The target is a putative cofilin/actin depolymerizing factor from Trypanosoma.

Target sequence: MAMSGVVVSDECIKALTDLRQKRCRYVMLHIIDQKNIAVKAVGERDATFQQFVDSIDKSSPCYAAYDFEYETNDGKRDKLILVSWNPDSGLPRTKMLYSSSRDALNAMTEGFQPIQANDVTELEFEDIVRKVKSHRQC

Starting minibinder sequence: SEDEEFFREFRGYMENYRRMYRRDRRRGRRSFRRFFRNFMRNLKGDDKYYKEMEREFRELEREMDEDDRRNQ

Folding the sequences together gives this model.
């Protein structure tokens, strides 16, 4: 349970399990009624990175879990990431709710790389590649 | 007012982090630091609430530091 009192739905737990097992490409999560983290959308395994980004409502905060594939000098890699999208235009109260509720996902997102994004440049493929590579290389 | 409601809610969150810290100092501090970092990053420095909230976050951080020294 997060400090906000927000809990994770069973649907959310199942969707994140499906993501780990490569049955989907991404899971969009949001908070409903200020009480529950719920699934907003699920991307099929053949979804592209651009489809993932396009599914994010840029005016509203969300958590977006993604099985991110990228190239390195040593070949293709993948990494489970959890993007906390909090647009700069968002309301402070909503930013507070999402910032404090992130911990509710800890058990289901163990091993995911957290990524925070406030503007669309931080959702660009190369920006995420840079963050994933720097985290791994440290 | 809207400002009063916001700060009342914010202080409720802060009290929840204090309670978590009292139950489990290591976990509580870690959770508090994540919230502090994440929320202040999401607010950026030009939000009208930013300075007062930063002050309250740092005050709680100081309380934890002092408590850790006494109980090391």
């Amino acid at each position: 349970m997060a400090m906000s009192g927000v809990v994770v739905s069973d649907e959310c737990i199942k969707a994140l399990t499906d993501l780990r097992q490569k049955r989907c490409r991404y899971v969009m999560l949001h908070i409903i009624d200020q009480k529950n983290i719920a699934v907003k959308a699920v991307g099929e395994r053949d979804a592209t990175f651009q489809q993932f980004v396009d599914s994010i409502d840029k005016s509203s905060p969300c958590y977006a879990a993604y099985d991110f594939e990228y190239e390195t000098n040593d070949g293709k890699r993948d990494k489970l990431i959890l993007v906390s999208w909090n647009p700069d235009s968002g309301l402070p109260r909503t930013k507070m709710l999402y910032s404090s509720s992130r911990d509710a996902l800890n058990a289901m997102t163990e091993g995911f790389q957290p990524i925070q994004a406030n503007d669309v440049t931080e959702l660009e493929f190369e920006d995420i590649v840079r963050k994933v590579k720097s985290h791994r290389q440290c | 007012s809207e400002d009063e409601e916001f700060f009342r809610e914010f202080r409720g969150y802060m009290e929840n982090y204090r309670r978590m810290y009292r139950r489990d100092r290591r976990r509580g501090r870690r959770s508090f630091r994540r919230f502090f970092r994440n929320f202040m990053r999401n607010l950026k420095g030009d939000d009208k609430y930013y300075k007062e909230m930063e002050r309250e976050f740092r005050e709680l951080e100081r309380e934890m530091d002092e408590d850790d020294r006494r109980n090391q």

Nothing here is measured: all structures and effects on binding are a model's predictions.

## Positions 10 and 41

The starting design is our reference. Its F10 rests on target M96, while R41 hydrogen-bonds to target Q116 and N118 and pairs with E122. How do F to M at position 10 and R to V at position 41 compare?

Result: The candidate falls short in predicted affinity. M10 still meets M96, but V41 only grazes N118. Losing polar contacts may matter, though either change could be responsible.

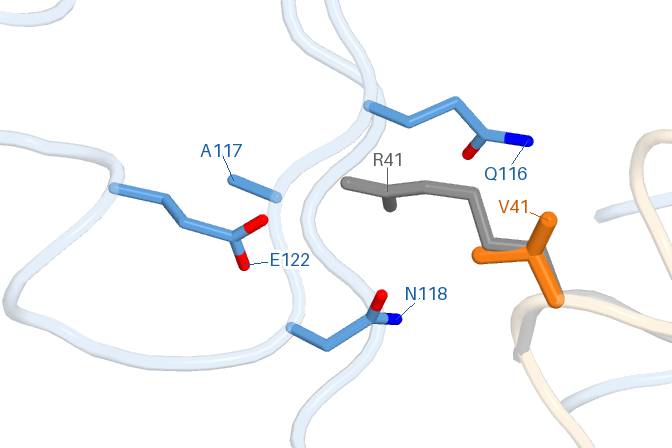
R to V at position 41 beside target Q116, N118 and E122, with the old side chain gray, the new orange and the target blue. Throughout, dashed lines are the polar contacts of just the one model drawn; a bond that most other predictions lack is treated as absent in the text.

## Positions 17 and 38

Binder Y17 lies against target M3, and N38 against Q116. How do Y to F at position 17 and N to D at position 38 alter the interaction?

Result: The predicted interaction is enhanced, and both changes enter the reference. F17 keeps M3 and D38 only brushes target S99 and Q116, while binder E2 gains a salt bridge to target R93. Phenylalanine may suit the greasy methionine, but neither change can be credited alone.

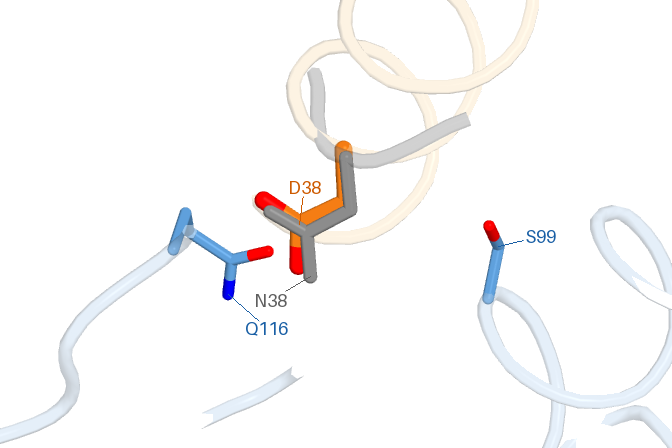
N to D at position 38, with target S99 and Q116.

## Positions 9 and 13

Binder E9 pairs with target R93, and Y13 covers M3, S4, M96 and S100. What happens with E to R at position 9 and Y to R at position 13?

Result: Predicted binding decreases sharply. The binder shifts: R9 meets target M1 and M3, R13 pairs with D103, and binder F6 leaves P92 and R93. The added positive charges probably disrupt the first helix's seating.

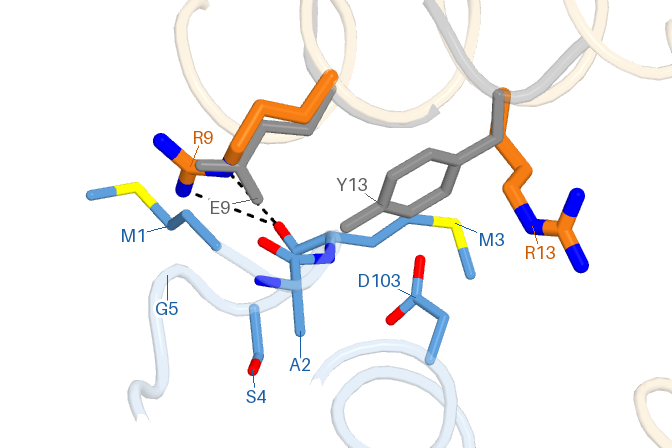
Arginines at positions 9 and 13 near target M1, M3, S4 and D103, with the old binder laid onto the new pose.

## Positions 39 and 41

Binder F39 contacts target M96, S99 and S100, and R41 holds Q116, N118 and E122. What if we go with F to V at position 39 and R to N at position 41?

Result: Predicted binding is roughly unchanged, so the reference stays. V39 hardly reaches S99, and N41 keeps only the hydrogen bond to N118. Apparently neither the ring nor the salt bridge is essential.

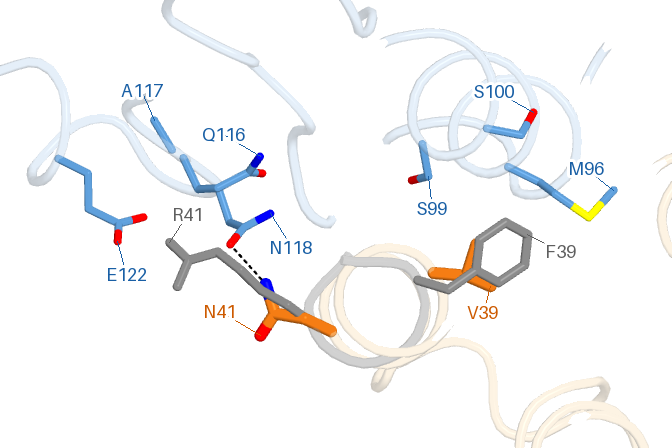
F to V at position 39 and R to N at position 41, with target M96, S99, Q116, N118 and E122.

## Positions 42 and 43

Binder N42 touches target N86 and hydrogen-bonds to K95, S99 and N118; L43 sits against P92, K95 and M96. Do N to Q at position 42 and L to W at position 43 tighten or loosen the complex?

Result: They greatly loosen the modelled complex. Q42 trades its partners for target Q116, W43 loses M96, and binder R41 releases Q116 and N118. The larger side chains may fit this site poorly.

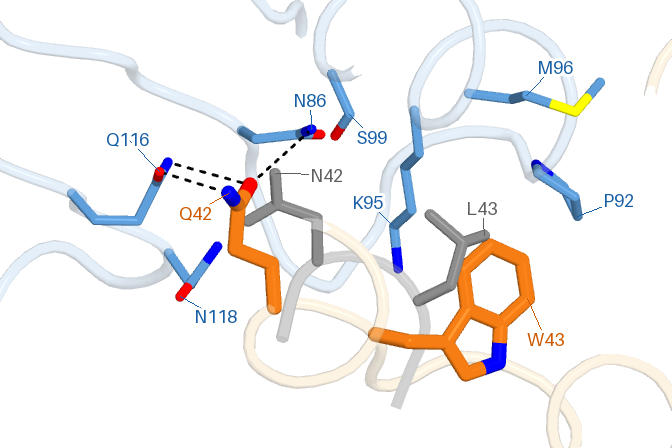
N to Q at position 42 and L to W at position 43, with target P92, K95, S99, Q116 and N118.

## Position 5

Binder E5 forms a salt bridge with target R93. How does E to K at position 5 compare with the reference?

Result: It matches the reference closely in predicted affinity and is not kept. K5 still lies along R93 despite their like charges. Perhaps binder E2 and E9, which also pair with R93, suffice.

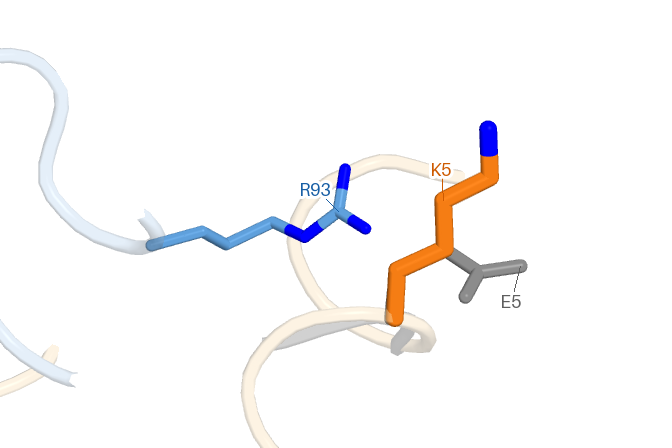
E to K at position 5, with target R93.

## Position 13

Binder Y13 spans target M3, S4, M96 and S100. How does Y to V at position 13 alter the interaction?

Result: The predicted interaction is essentially unaltered, and tyrosine stays. V13 retains M3 and S100, while binder R34 swaps its salt bridge with target D103 for a hydrogen bond to N106. A small nonpolar side chain seems enough at 13.

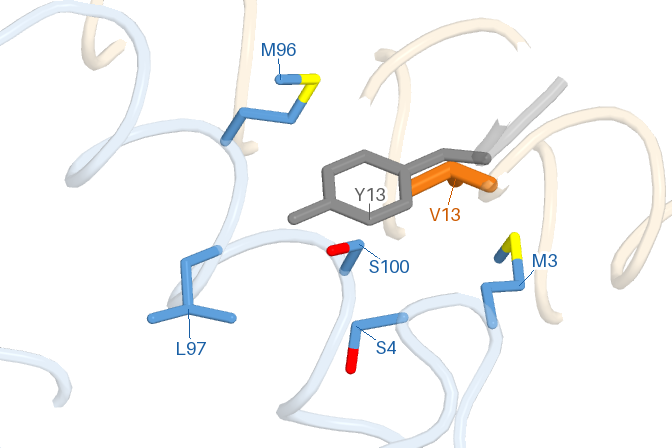
Y to V at position 13, with target M3, S4, M96 and S100.

## Position 42

Binder N42 hydrogen-bonds to target S99 and N118, and makes a backbone hydrogen bond with K95. What happens with N to I at position 42?

Result: Predicted binding decreases steeply. I42 keeps the backbone bond and touches target N86, but its hydrocarbon side chain cannot hydrogen-bond to S99 or N118. Since this change comes alone, it strongly suggests that those bonds matter.

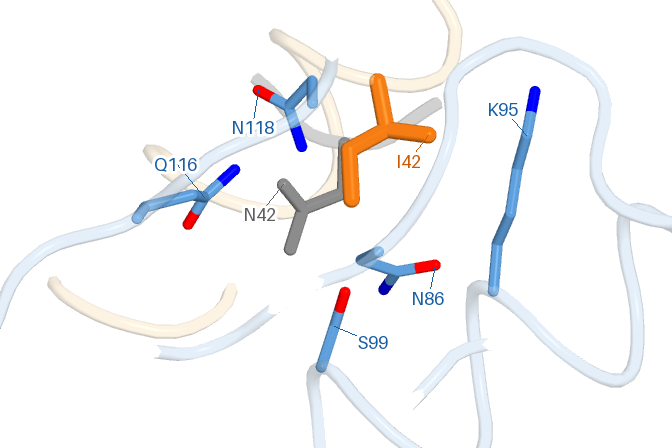
N to I at position 42, with target N86, K95, S99 and N118.

## Positions 20 and 43

Binder M20 touches target M3, and L43 meets P92, K95 and M96. What if we go with M to P at position 20 and L to E at position 43?

Result: Predicted binding gets much weaker, and the model cannot place the binder reliably. Proline tends to break helices, and glutamate brings charge to a largely nonpolar contact; either might be the cause.

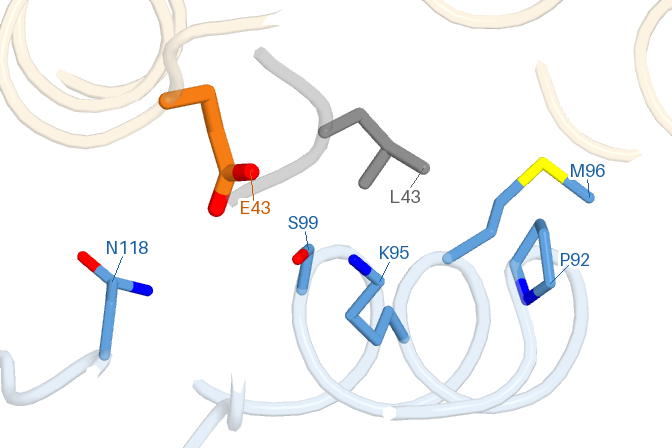
L to E at position 43 near target P92, K95 and M96, with the candidate laid onto the earlier pose.

## Positions 2 and 6

Binder E2 pairs with target R93, and F6 lies across P92, R93 and M96. Do E to R at position 2 and F to N at position 6 tighten or loosen the complex?

Result: They loosen the modelled complex severely, leaving no trustworthy pose. Plausibly R2 repels R93, or the small, polar N6 cannot cover the patch that the ring did.

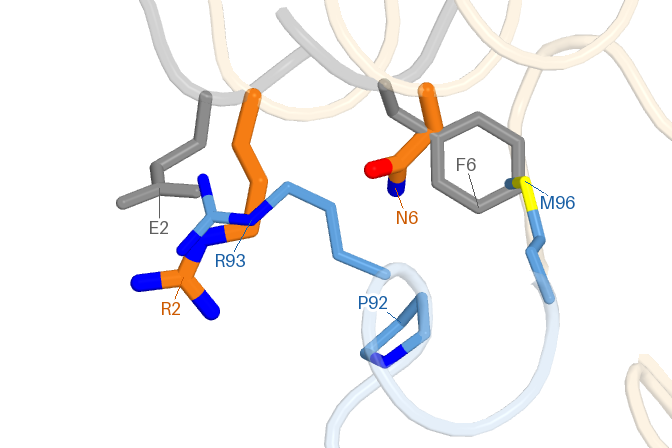
E to R at position 2 and F to N at position 6, with target P92, R93 and M96.

## Position 5 again

Binder E5 both leans on and pairs with target R93. How does E to D at position 5 compare?

Result: Predicted affinity is close to that of the reference, which stands. The shorter D5 preserves both contacts. With lysine also tolerated, this position appears permissive.

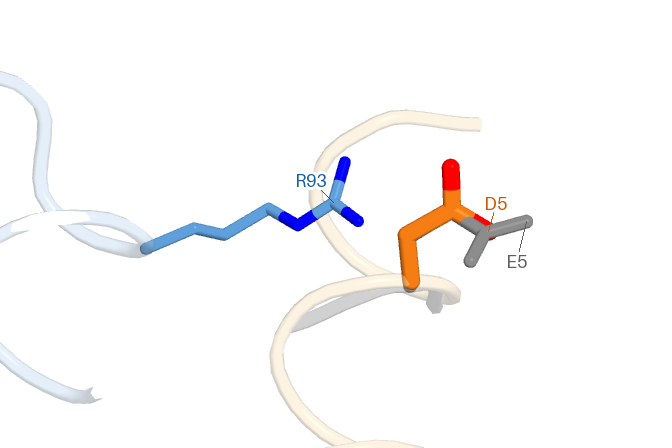
E to D at position 5, with target R93.

## Positions 2 and 17

Binder E2 bridges to target R93, and F17 rests on M3. How do E to D at position 2 and F to M at position 17 alter the interaction?

Result: They leave the predicted interaction about the same, and neither is kept. D2 scarcely reaches R93, while M17 maintains contact with M3. That salt bridge looks dispensable, and a flexible nonpolar chain seems adequate at 17.

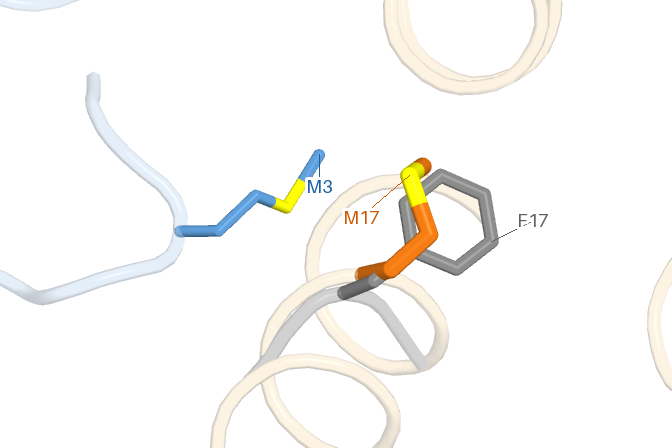
F to M at position 17, with target M3.

## Positions 6 and 41

Binder F6 covers target P92, R93 and M96, and R41 engages Q116, N118 and E122. What happens with F to Y at position 6 and R to Y at position 41?

Result: Predicted binding decreases greatly. Y6 keeps the same neighbours. Y41 lies against Q116 and N118 but hydrogen-bonds only to E122. Like valine, and unlike the tolerated asparagine, it loses the bond to N118. That may contribute, though the new hydroxyl at 6 could also be costly.

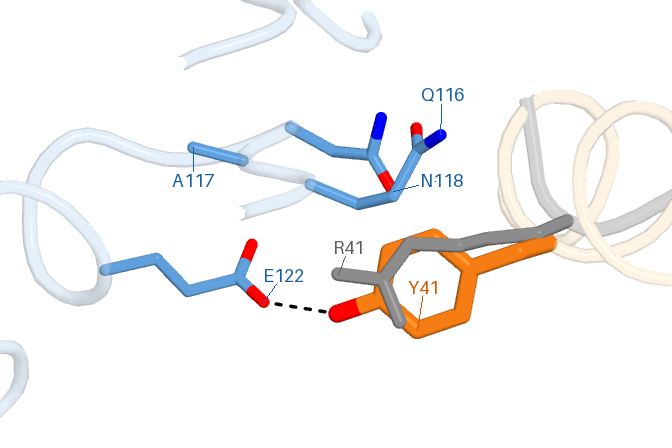
R to Y at position 41, with target Q116, N118 and E122.

## Positions 16 and 34

Binder N16 hydrogen-bonds to the backbone of target M3, and R34 pairs with D103. What if we go with N to V at position 16 and R to N at position 34?

Result: Predicted binding gets weaker. V16 merely touches M3, and N34 finds no lasting partner. Since the D103 bridge vanishes harmlessly with valine at 13, the lost backbone bond is a tentative suspect.

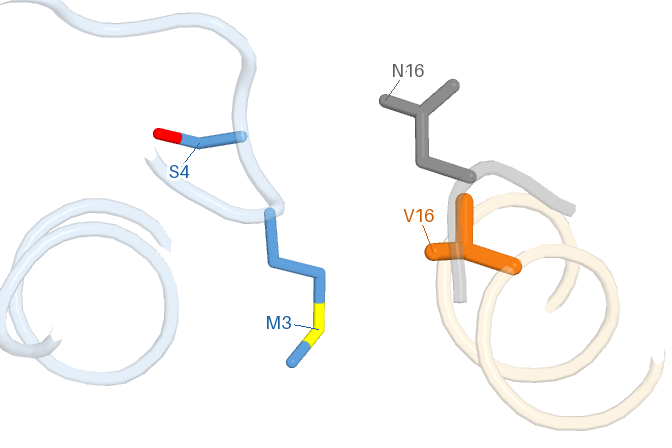
N to V at position 16, with target M3 and S4.

## Position 44

Binder K44, in a loop, only skims target N118. Does K to R at position 44 tighten or loosen the complex?

Result: It tightens the modelled complex and joins the reference. R44 settles against N118 and forms salt bridges with target D88 and D119, while binder N42 gains a hydrogen bond to Q116. The charge is unchanged, so arginine's reach and broad guanidinium group probably explain the gain.

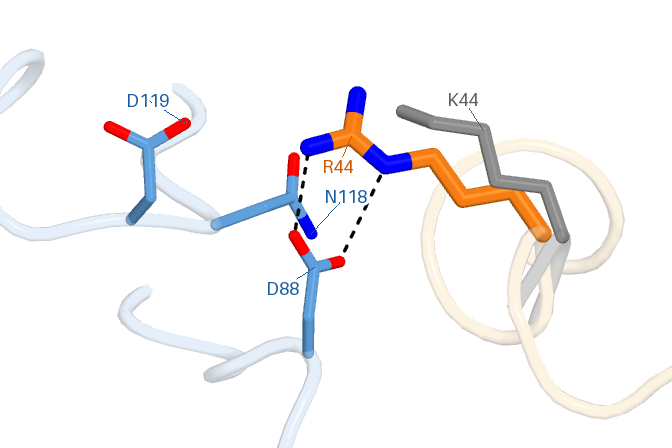
K to R at position 44, with target D88, N118 and D119.

## Positions 13 and 42

Binder Y13 now touches target S4, M96, L97 and S100, and N42 hydrogen-bonds to K95, S99, Q116 and N118. How do Y to K at position 13 and N to D at position 42 compare?

Result: The candidate falls short of the reference in predicted affinity. K13 retains only M96 and S100; D42 keeps its hydrogen bonds except the backbone one with K95. Either new charge may be unwelcome.

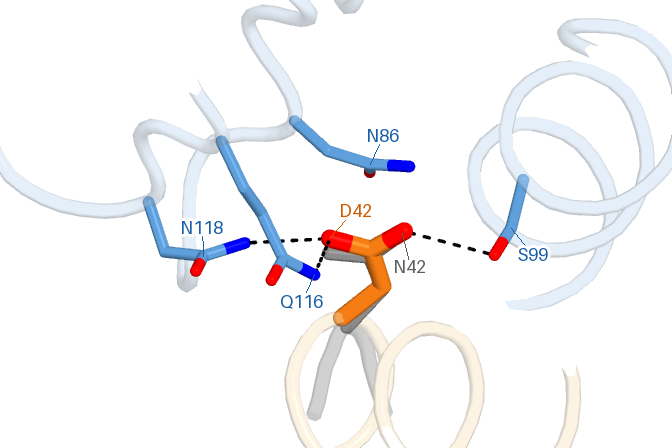
N to D at position 42, with target N86, S99, Q116 and N118.

## What this target wants

The best design carries Y to F at position 17, N to D at position 38 and K to R at position 44, and is predicted to bind far better than the start.

Final sequence: SEDEEFFREFRGYMENFRRMYRRDRRRGRRSFRRFFRDFMRNLRGDDKYYKEMEREFRELEREMDEDDRRNQ

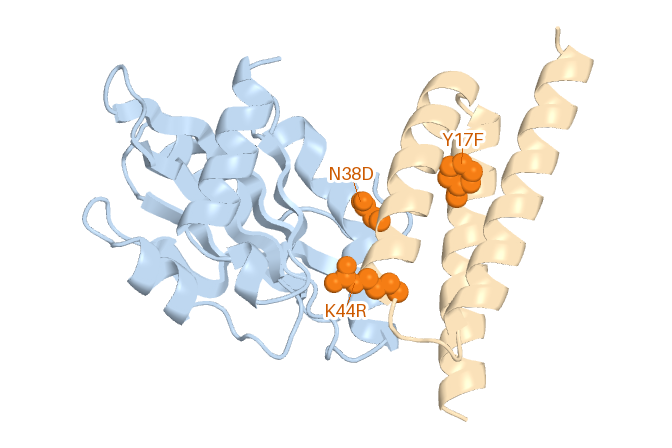
The final complex, with the target pale blue, the binder pale orange and the changed side chains as orange spheres.

The predictions favor asparagine at binder position 42, bonding to target S99 and N118, and arginine at 44, reaching D88 and D119. Single changes support both. Paired changes suggest, less firmly, a hydrogen bond from 41 to target N118 and another from 16 to the backbone of M3.

They also favor nonpolar cover: binder F6 and L43 around target P92, and F17 and M20 on M3. Acidic residues suit target R93, though position 5 is forgiving, and valine is tolerated at 13 and 39.

Avoid isoleucine at 42. Be wary, too, of glutamine or aspartate there, positive charges at 2, 9 and 13, polar groups at 6, bulk or charge at 43, and proline at 20, although each of these fares poorly in the model only alongside another change.